The target is a lipoprotein: MRWSFFGLVGLMSLSAAAPMASAAEDYAVLIISRERLEVPTNCEIGLYIQDQLAGRLFQEQSTSFNLPAGNVSLRLKLLPGQSPGCLPGLLAPPAQNITLKVGDVRKLRIAQGPEGMYLKPAALEY

The starting antibody Fv, numbered sequentially along each chain (H: for heavy, L: for light, while target residues take no prefix): VH: QVQLQESGPGLVKPSETLSLTCTVSGFPVRDGFNHWVRQAPGKGLEWLGVINPGGKTSYNTPFTSRLTISVDTSKNQFSLKLSSVTAADTAVYYCARSNHGEPDHWGQGTLVTVSS VL: EIVLTQSPDFQSVTPKEKVTITCRASQSVFNRFHWYQQKPDQSPKLLIKHATTLESGIPSRFSGSGSGTDFTLTINSLEAEDAATYYCQQVYGDEVTFGQGTKLEIK

The two are predicted to dock like this:
């Protein structure tokens, strides 16, 4: 009566439920929107995620990202373009850090405050 | 170098309009976030409002009916008008500028007294 | 409206001591938060930007900490020239607000 050994092997096989872990939704969704006339510049606004350019937004555009859970650094910069005043580096507000959990759907909108651009929480729907 | 300088009458009669101008040098006024802040004698700092590069204004709530901030790009200036003043509006008025999250320059301040 | 509440309102301090000033926001302002020093008859002077970043030219005895709602300005070894009024400022929302001020005097 040694099926307990096979039970332990069977538990090892069930603990190799890596398909369950790998098949689970193991990311968060971050949605970034640029609302009409909230930031009225004609320049594209660059979204940097973990210090890498991840998106470019004109007026009325939005984009989404599937990201790992954890801390995410977000930064906005005006991108170079044909319009005057689109100078990178001179328009680099400080990074904003957020924490994402698996299964989060987080929407932020680009807003202009009294010192410049920032990301503000936004409702997913109306 | 960026410099800001307030100018305008130091004395204003009650019920009249307080009008100040901030002259900006070293930076185009249209590209800045241009603020007005005041400080009553012996009191703390009070933010009045801002005009951003797109011309959008935001005012401190108690002032929304009395305050106008505007820009004159030809003179590289921005201005404050505060209507219907009382003795409570006696203060040092500062202009200040920030640039995309970088608060970087203040004027010297100008005292405005509201008195008959 | 985001209200900033400083503590204490007034403090008399011996030179070379550590000074701590706190500022509490009525809601999260993330790191959109600054500290200013103002001496009599002078414009406010920026000390700490974005809650923790020391402004260029400010002595290293000044430091800022905190995020969200609770912020602290620290002067690690007070000097006579640090006698001043200190203001916190938030710039996160649609309106800018200042704390009521903390006056530091030298004993």
């Amino acid at each position: 009566m040694r099926w307990s050994f096979f039970g332990l092997v069977g538990l090892m096989s069930l603990s190799a439920a890596a398909p369950m872990a790998s098949a689970a939704e193991d990311y968060a969704v971050l949605i970034i929107s640029r609302e009409r006339l909230e930031v009225p510049t004609n320049c594209e606004i660059g979204l940097y995620i973990q210090d890498q350019l991840a998106g470019r937004l004109f007026q009325e555009q939005s984009t989404s990202f599937n990201l790992p859970a954890g801390n995410v650094s977000l930064r906005l910069k005006l991108l170079p373009g044909q319009s005057p005043g689109c100078l990178p580096g001179l328009l680099a507000p400080p990074a904003q850090n957020i924490t994402l959990k698996v299964g989060d759907v987080r929407k932020l909108r680009i807003a202009q405050g009294p010192e410049g651009m920032y990301l503000k929480p936004a409702a997913l729907e109306y | 170098q960026v410099q800001l300088q307030e100018s305008g009458p130091g004395l204003v009669k009650p019920s009249e309009t307080l009008s100040l101008t901030c002259t900006v040098s070293g930076f185009p006024v249209r590209d800045g976030f241009n603020h007005w802040v005041r400080q009553a004698p012996g009191k703390g700092l009070e933010w009045l409002g801002v005009i951003n590069p797109g011309g959008k204004t935001s005012y401190n709530t108690p002032f929304t009916s009395r305050l106008t901030i505007s820009v004159d790009t030809s003179k590289n200036q921005f201005s404050l008008k505060l209507s219907s003043v009382t003795a409570a509006d006696t203060a040092v008025y500062y202009c200040a500028r920030s640039n995309h999250g970088e608060p970087d320059h203040w004027g010297q301040g100008t005292l405005v007294t509201v008195s008959s | 409206e985001i209200v900033l509440t400083q503590s204490p309102d007034f403090q008399s301090v011996t030179p070379k001591e550590k000074v701590t000033i706190t500022c509490r926001a009525s809601q999260s302002v993330f790191n959109r938060f600054h500290w200013y020093q103002q001496k009599p008859d002078q414009s406010p002077k920026l000390l700490i930007k974005h809650a923790t970043t020391l402004e260029s030219g400010i002595p290293s005895r000044f430091s800022g900490s905190g995020s969200g709602t609770d912020f602290t300005l620290t002067i690690n070894s007070l000097e006579a020239e640090d006698a001043a009024t200190y203001y916190c400022q938030q710039v996160y929302g649609d309106e800018v607000t200042f704390g009521q001020g903390t006056k530091l005097e030298i004993k």

Every structure and every verdict on binding here comes from computation, not from experiment.

## Mutant 1: H:G101 and L:Y92

H:G101 forms a backbone-to-backbone hydrogen bond with the target's E115, while L:Y92 lies against Y118 and bonds to it through its own backbone. What does H:G101D/L:Y92D do?

Result: It is predicted to be very damaging, and no reliable binding pose emerges. Losing the aromatic ring beside Y118 may contribute, though the two mutations are not separated.

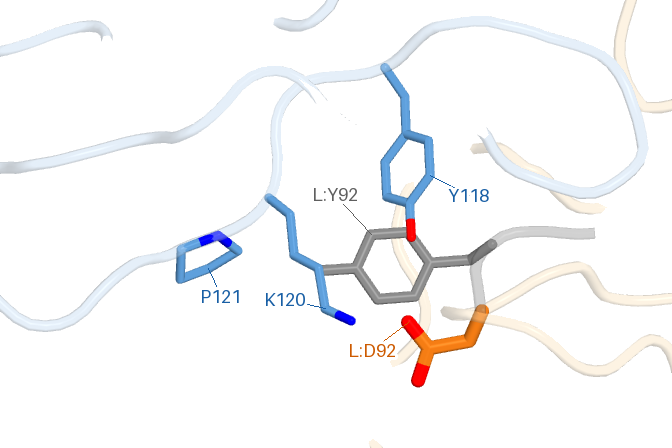
L:Y92D laid onto the starting pose near Y118, K120 and P121, with the old side chain gray, the new one orange and target residues blue. In every panel, a dashed line is a polar contact in that particular model; the text goes by what most predictions agree on, which may be fewer bonds.

## Mutant 2: H:F33 and L:V91

H:F33 covers P114, E115 and G116, and L:V91 also rests on E115. How do the larger side chains of H:F33W/L:V91I fare?

Result: The mutant underperforms the starting design by a wide margin in silico. Its placement is uncertain, perhaps because the added bulk crowds the target's P114–E115 loop.

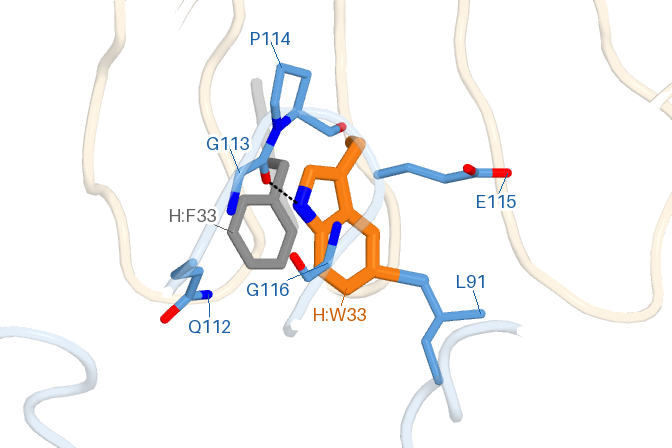
H:F33W with target L91 and the stretch from Q112 to G116.

## Mutant 3: H:N99 and H:G101

In CDR-H3, H:N99 grazes L91 and H:G101 bonds to the E115 backbone. What if H:N99I/H:G101K adds a branched hydrocarbon and a positive charge?

Result: The pair is predicted to be harmful. Without a trustworthy pose, contacts cannot say why.

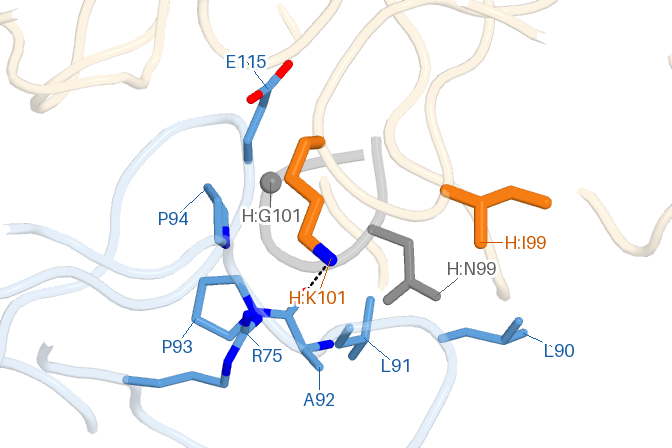
H:N99I/H:G101K with target R75, L90 to P94, and E115.

## Mutant 4: L:F30 and L:Y92

L:F30 only brushes Q96, whereas L:Y92 sits against Y118. Can polar amides replace both rings in L:F30N/L:Y92Q?

Result: The swap is predicted to be highly damaging, leaving no dependable pose. As in mutant 1, the loss of a broad surface against Y118 is a plausible cause.

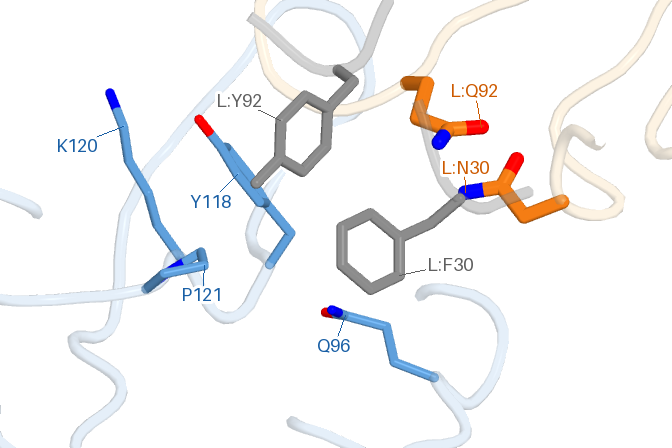
L:F30N/L:Y92Q with target Q96, Y118, K120 and P121.

## Mutant 5: H:N52 and L:V91

H:N52 hydrogen-bonds to Q112, and L:V91 touches the acidic E115. What happens with two lysines, H:N52K/L:V91K?

Result: This mutant underperforms in silico and cannot be placed with confidence. Lysine can pair with glutamate, but fitting a long, charged side chain into the interface may cost more than it returns.

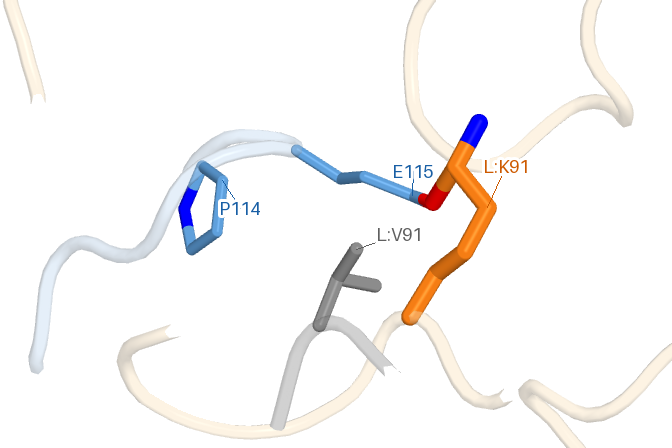
L:V91K beside target P114 and E115.

## Mutant 6: H:S98 and L:V91

Both H:S98 and L:V91 lean on E115. Does one more carbon on each, H:S98T/L:V91L, matter?

Result: The combination is predicted to be tolerated, about level with the start, which remains the best design so far. H:T98 skims P114 and E115, and L:L91 stays against E115. That glutamate trades its hydrogen bond with L:H34 for a salt bridge with L:R32, while L:Y92 gains a bond to the L119 backbone. Gains and losses may cancel.

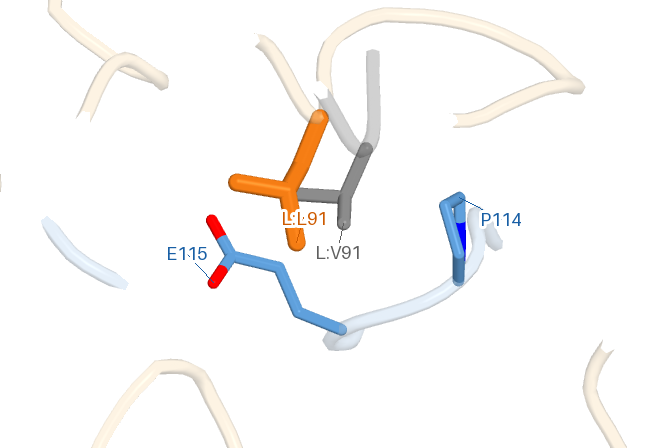
L:V91L with target P114 and E115.

## Mutant 7: L:F30 and L:V96

L:F30 lightly touches Q96, and L:V96 sits against P114. How does the more polar L:F30R/L:V96T compare?

Result: It underperforms severely in silico, with no credible pose. Threonine's hydroxyl may suit the nonpolar proline ring poorly, although the arginine could equally be responsible.

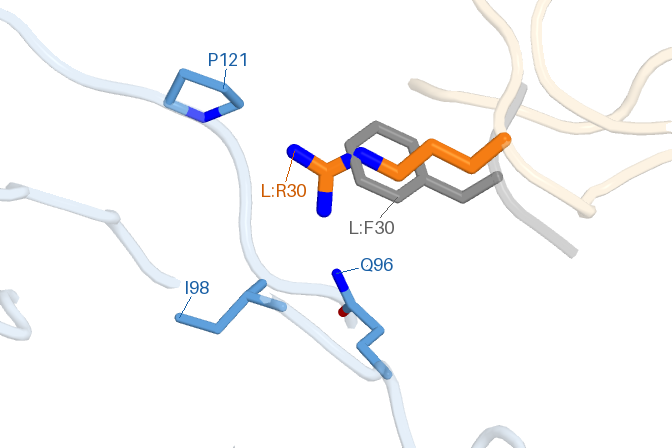
L:F30R with target Q96, I98 and P121.

## Mutant 8: L:R32 and L:Q89

L:R32 rests on P94, while L:Q89 has no consistent contact with the target. What follows from L:R32V/L:Q89H?

Result: These mutations are predicted to be damaging, and the pose is unresolved. Valine might be too short at L:32, or histidine might disturb the antibody's own packing.

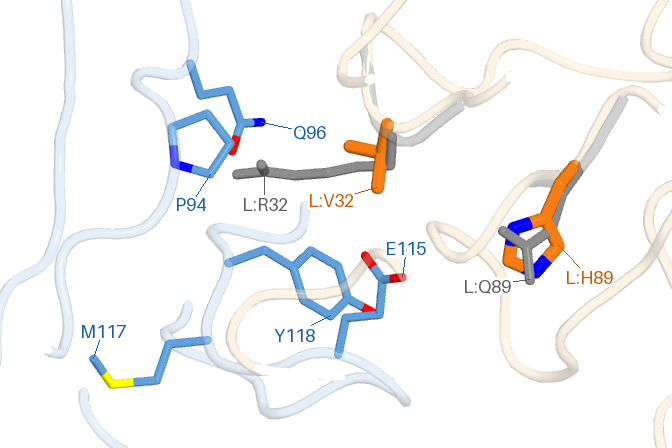
L:R32V/L:Q89H laid onto the starting pose near target P94, E115 and Y118.

## Mutant 9: H:S98

H:S98 lies against E115. What does H:S98T do by itself?

Result: It outperforms the start in silico and becomes the best design so far. H:T98 keeps the E115 contact, and H:E102 takes over from H:H100 against L91. The extra methyl group may fill space or steady CDR-H3 while preserving the hydroxyl. By comparison, L:V91L appears to offset this benefit in mutant 6.

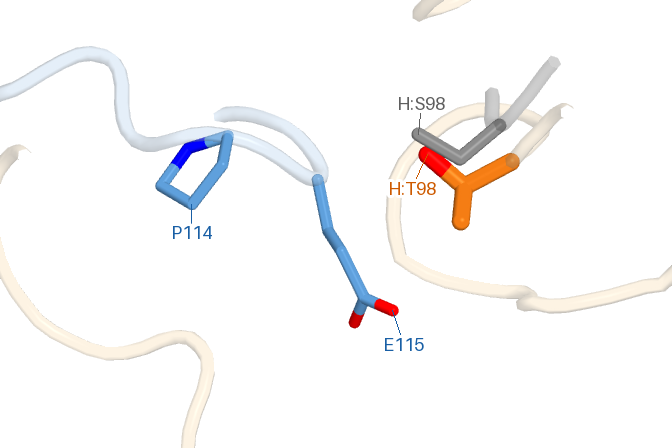
H:S98T beside target P114 and E115.

## Mutant 10: H:F33 and H:N99

With H:S98T in place, H:F33 spans Q112, P114, E115 and G116, and H:N99 just reaches L91. How do the smaller residues of H:F33I/H:N99G perform?

Result: Together they are predicted to be harmful. H:I33 touches only L91 and E115, and H:G99 makes no lasting contact. CDR-H2 picks up contacts, but H:G101 loses its backbone bond to E115. Isoleucine probably covers the target loop less well than a flat ring, and glycine may loosen CDR-H3.

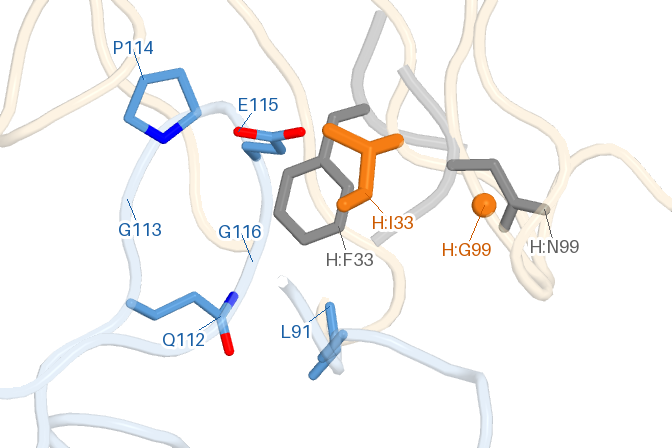
H:F33I/H:N99G with target L91 and Q112 to G116.

## Mutant 11: H:N99 and L:V91

H:N99 is in glancing contact with target L91, and L:V91 presses on E115. What comes of H:N99V/L:V91L?

Result: The mutant underperforms the best design so far in silico. H:V99 meets L90 and L:L91 still touches E115, but H:F33 leaves Q112, H:E102 leaves L91, and the H:G101 bond to E115 disappears. This again suggests that leucine fits L:91 less well, though H:N99V may share the cost.

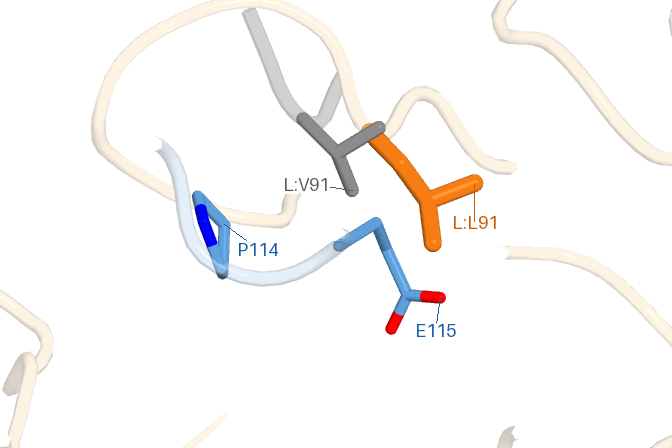
L:V91L next to target P114 and E115.

## Mutant 12: L:G93

The backbone of L:G93 hydrogen-bonds to Y118. What happens when L:G93V gives it a side chain?

Result: Valine here is predicted to be damaging. The bond is lost, and L:V93 merely grazes P114 and Y118. Glycine likely permits a CDR-L3 shape that a branched residue resists.

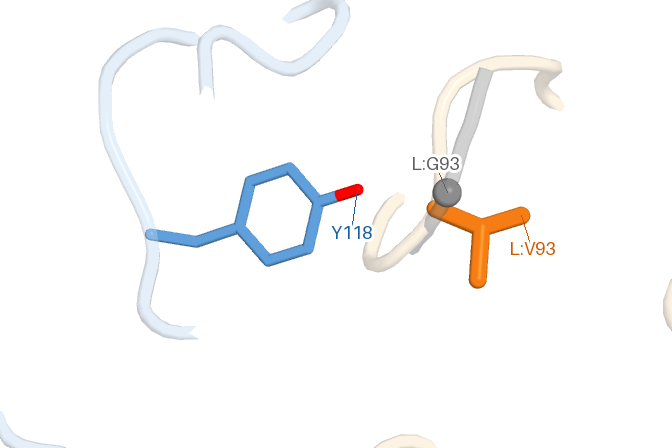
L:G93V beside target Y118.

## Mutant 13: L:H34 and L:H50

L:H34 touches and hydrogen-bonds to E115, while L:H50 lies on P94. Can L:H34N/L:H50I do the same jobs?

Result: In silico, it underperforms. L:I50 keeps the P94 contact, but L:N34 scarcely reaches E115. H:H100 gains contacts with P93, P94 and E115, while H:G101 loses its backbone bond. Weaker hydrogen bonding around E115 is the likely problem.

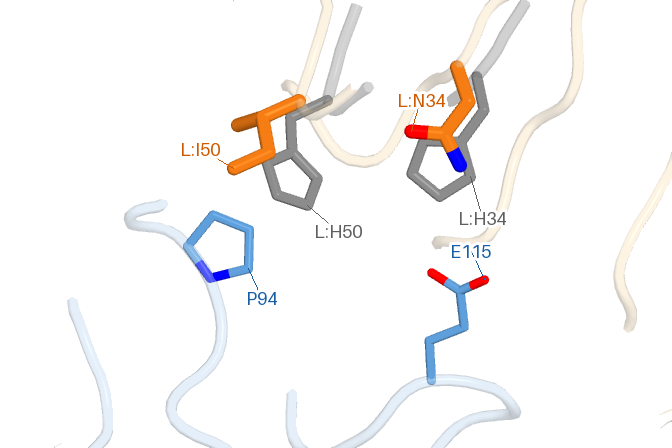
L:H34N/L:H50I with target P94 and E115.

## Mutant 14: H:N52 and H:G101

In the best design so far, H:N52 only brushes Q112, and H:G101 bonds to the E115 backbone. What is the effect of H:N52S/H:G101D?

Result: The pair is predicted to be advantageous, and both mutations are carried forward. H:S52 lightly touches Q112 and G113, and H:D101 just reaches R75. H:F33 shifts from Q112 to L91, H:P53 meets L90 and L91, and H:H35 lets go of P114. Nonpolar contact with the leucines may outweigh the losses, but neither mutation can be credited alone. H:G101D also appears in mutant 1, which puts more suspicion on L:Y92D there.

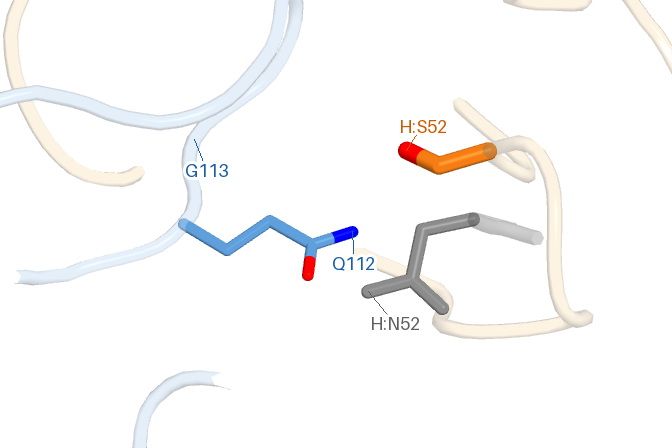
H:N52S with target Q112 and G113.

## Mutant 15: L:Y92 and L:D94

L:Y92 now rests on Y118 and bonds to the L119 backbone, while L:D94 hydrogen-bonds to Y118. How does L:Y92D/L:D94E suit this strand?

Result: It is predicted to be very harmful. L:D92 forms a hydrogen bond with Y118 and a salt bridge with K120, while L:E94 has no stable contact. H:H35 regains P114, but CDR-H2 loses contacts with L90 and Q112. The new polar interactions seem a poor substitute for tyrosine's ring.

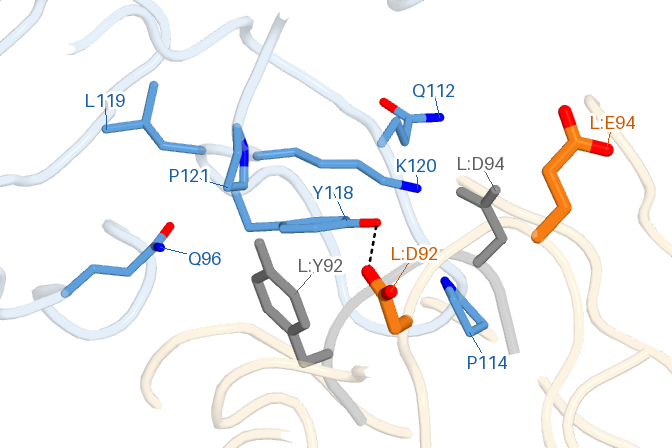
L:Y92D/L:D94E with target residues including Y118, L119 and K120.

## Mutant 16: L:R32 and L:D94

L:R32 lies against P93 and bonds to the P94 backbone, and L:D94 bonds to Y118. What does L:R32L/L:D94E change?

Result: The mutant outperforms the best design so far in silico, and both mutations are kept. L:L32 nestles against P94 and Y118, while L:E94 again finds no steady partner. H:H35 recovers P114 and H:F33 recovers Q112, although H:P53 leaves the leucines and H:K56 loses its bond to Q112. Leucine plausibly suits the nonpolar surface of the two rings, but it is not tested alone.

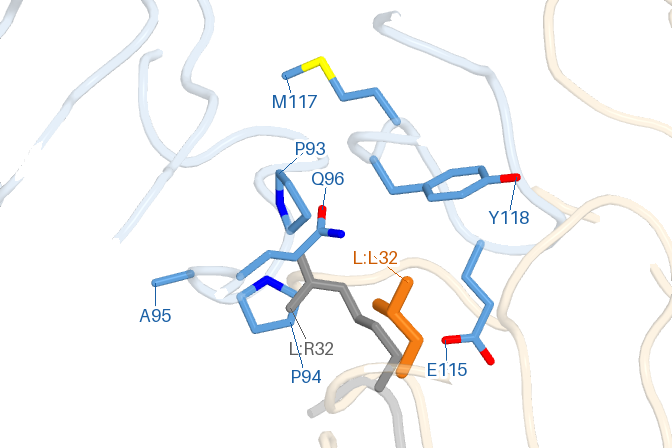
L:R32L with target P93 to Q96, E115, M117 and Y118.

## What this target wants

The best design overall carries H:N52S/H:S98T/H:G101D/L:R32L/L:D94E. It far outperforms the start in silico, with moderate confidence in its predicted interface.

Its sequence: VH: QVQLQESGPGLVKPSETLSLTCTVSGFPVRDGFNHWVRQAPGKGLEWLGVISPGGKTSYNTPFTSRLTISVDTSKNQFSLKLSSVTAADTAVYYCARTNHDEPDHWGQGTLVTVSS VL: EIVLTQSPDFQSVTPKEKVTITCRASQSVFNLFHWYQQKPDQSPKLLIKHATTLESGIPSRFSGSGSGTDFTLTINSLEAEDAATYYCQQVYGEEVTFGQGTKLEIK

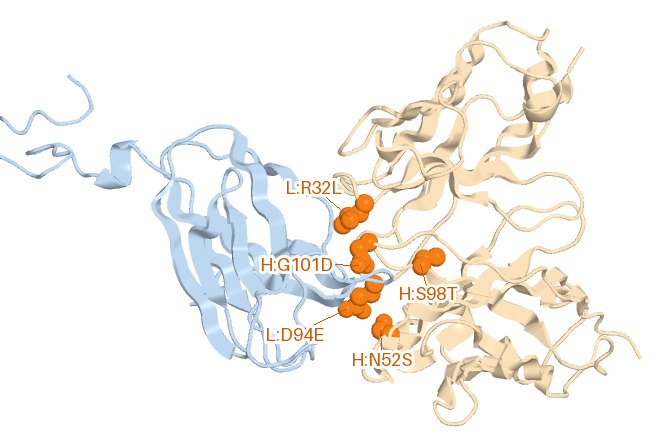
The final complex, with the target pale blue, the binder pale orange and side chains that differ from the start as orange spheres.

The predictions favor a close fit around the P114–E115 loop. That means a phenyl ring at H:33, nonpolar H:V50 and L:V96 against the proline, and H:H35 bonded to its backbone. E115 takes hydrogen bonds from H:T98 and L:H34, a backbone bond from H:H100, and contact from a compact valine at L:91. The acidic H:D104 also lies near E115, a possible repulsion that remains untested.

Around P94 and Y118, the predictions favor rings and nonpolar side chains, namely L:L32, L:H50 and L:Y92, with glycine kept at L:93. Of the retained mutations, only H:S98T is tested alone, and the others are supported as pairs.

The predictions argue against enlarging L:V91 or L:G93, and against combinations that replace H:F33, H:N99, L:F30 or L:H34. The strongest warning concerns L:Y92: every mutant that removes it is predicted to be very damaging, even one that gains a salt bridge.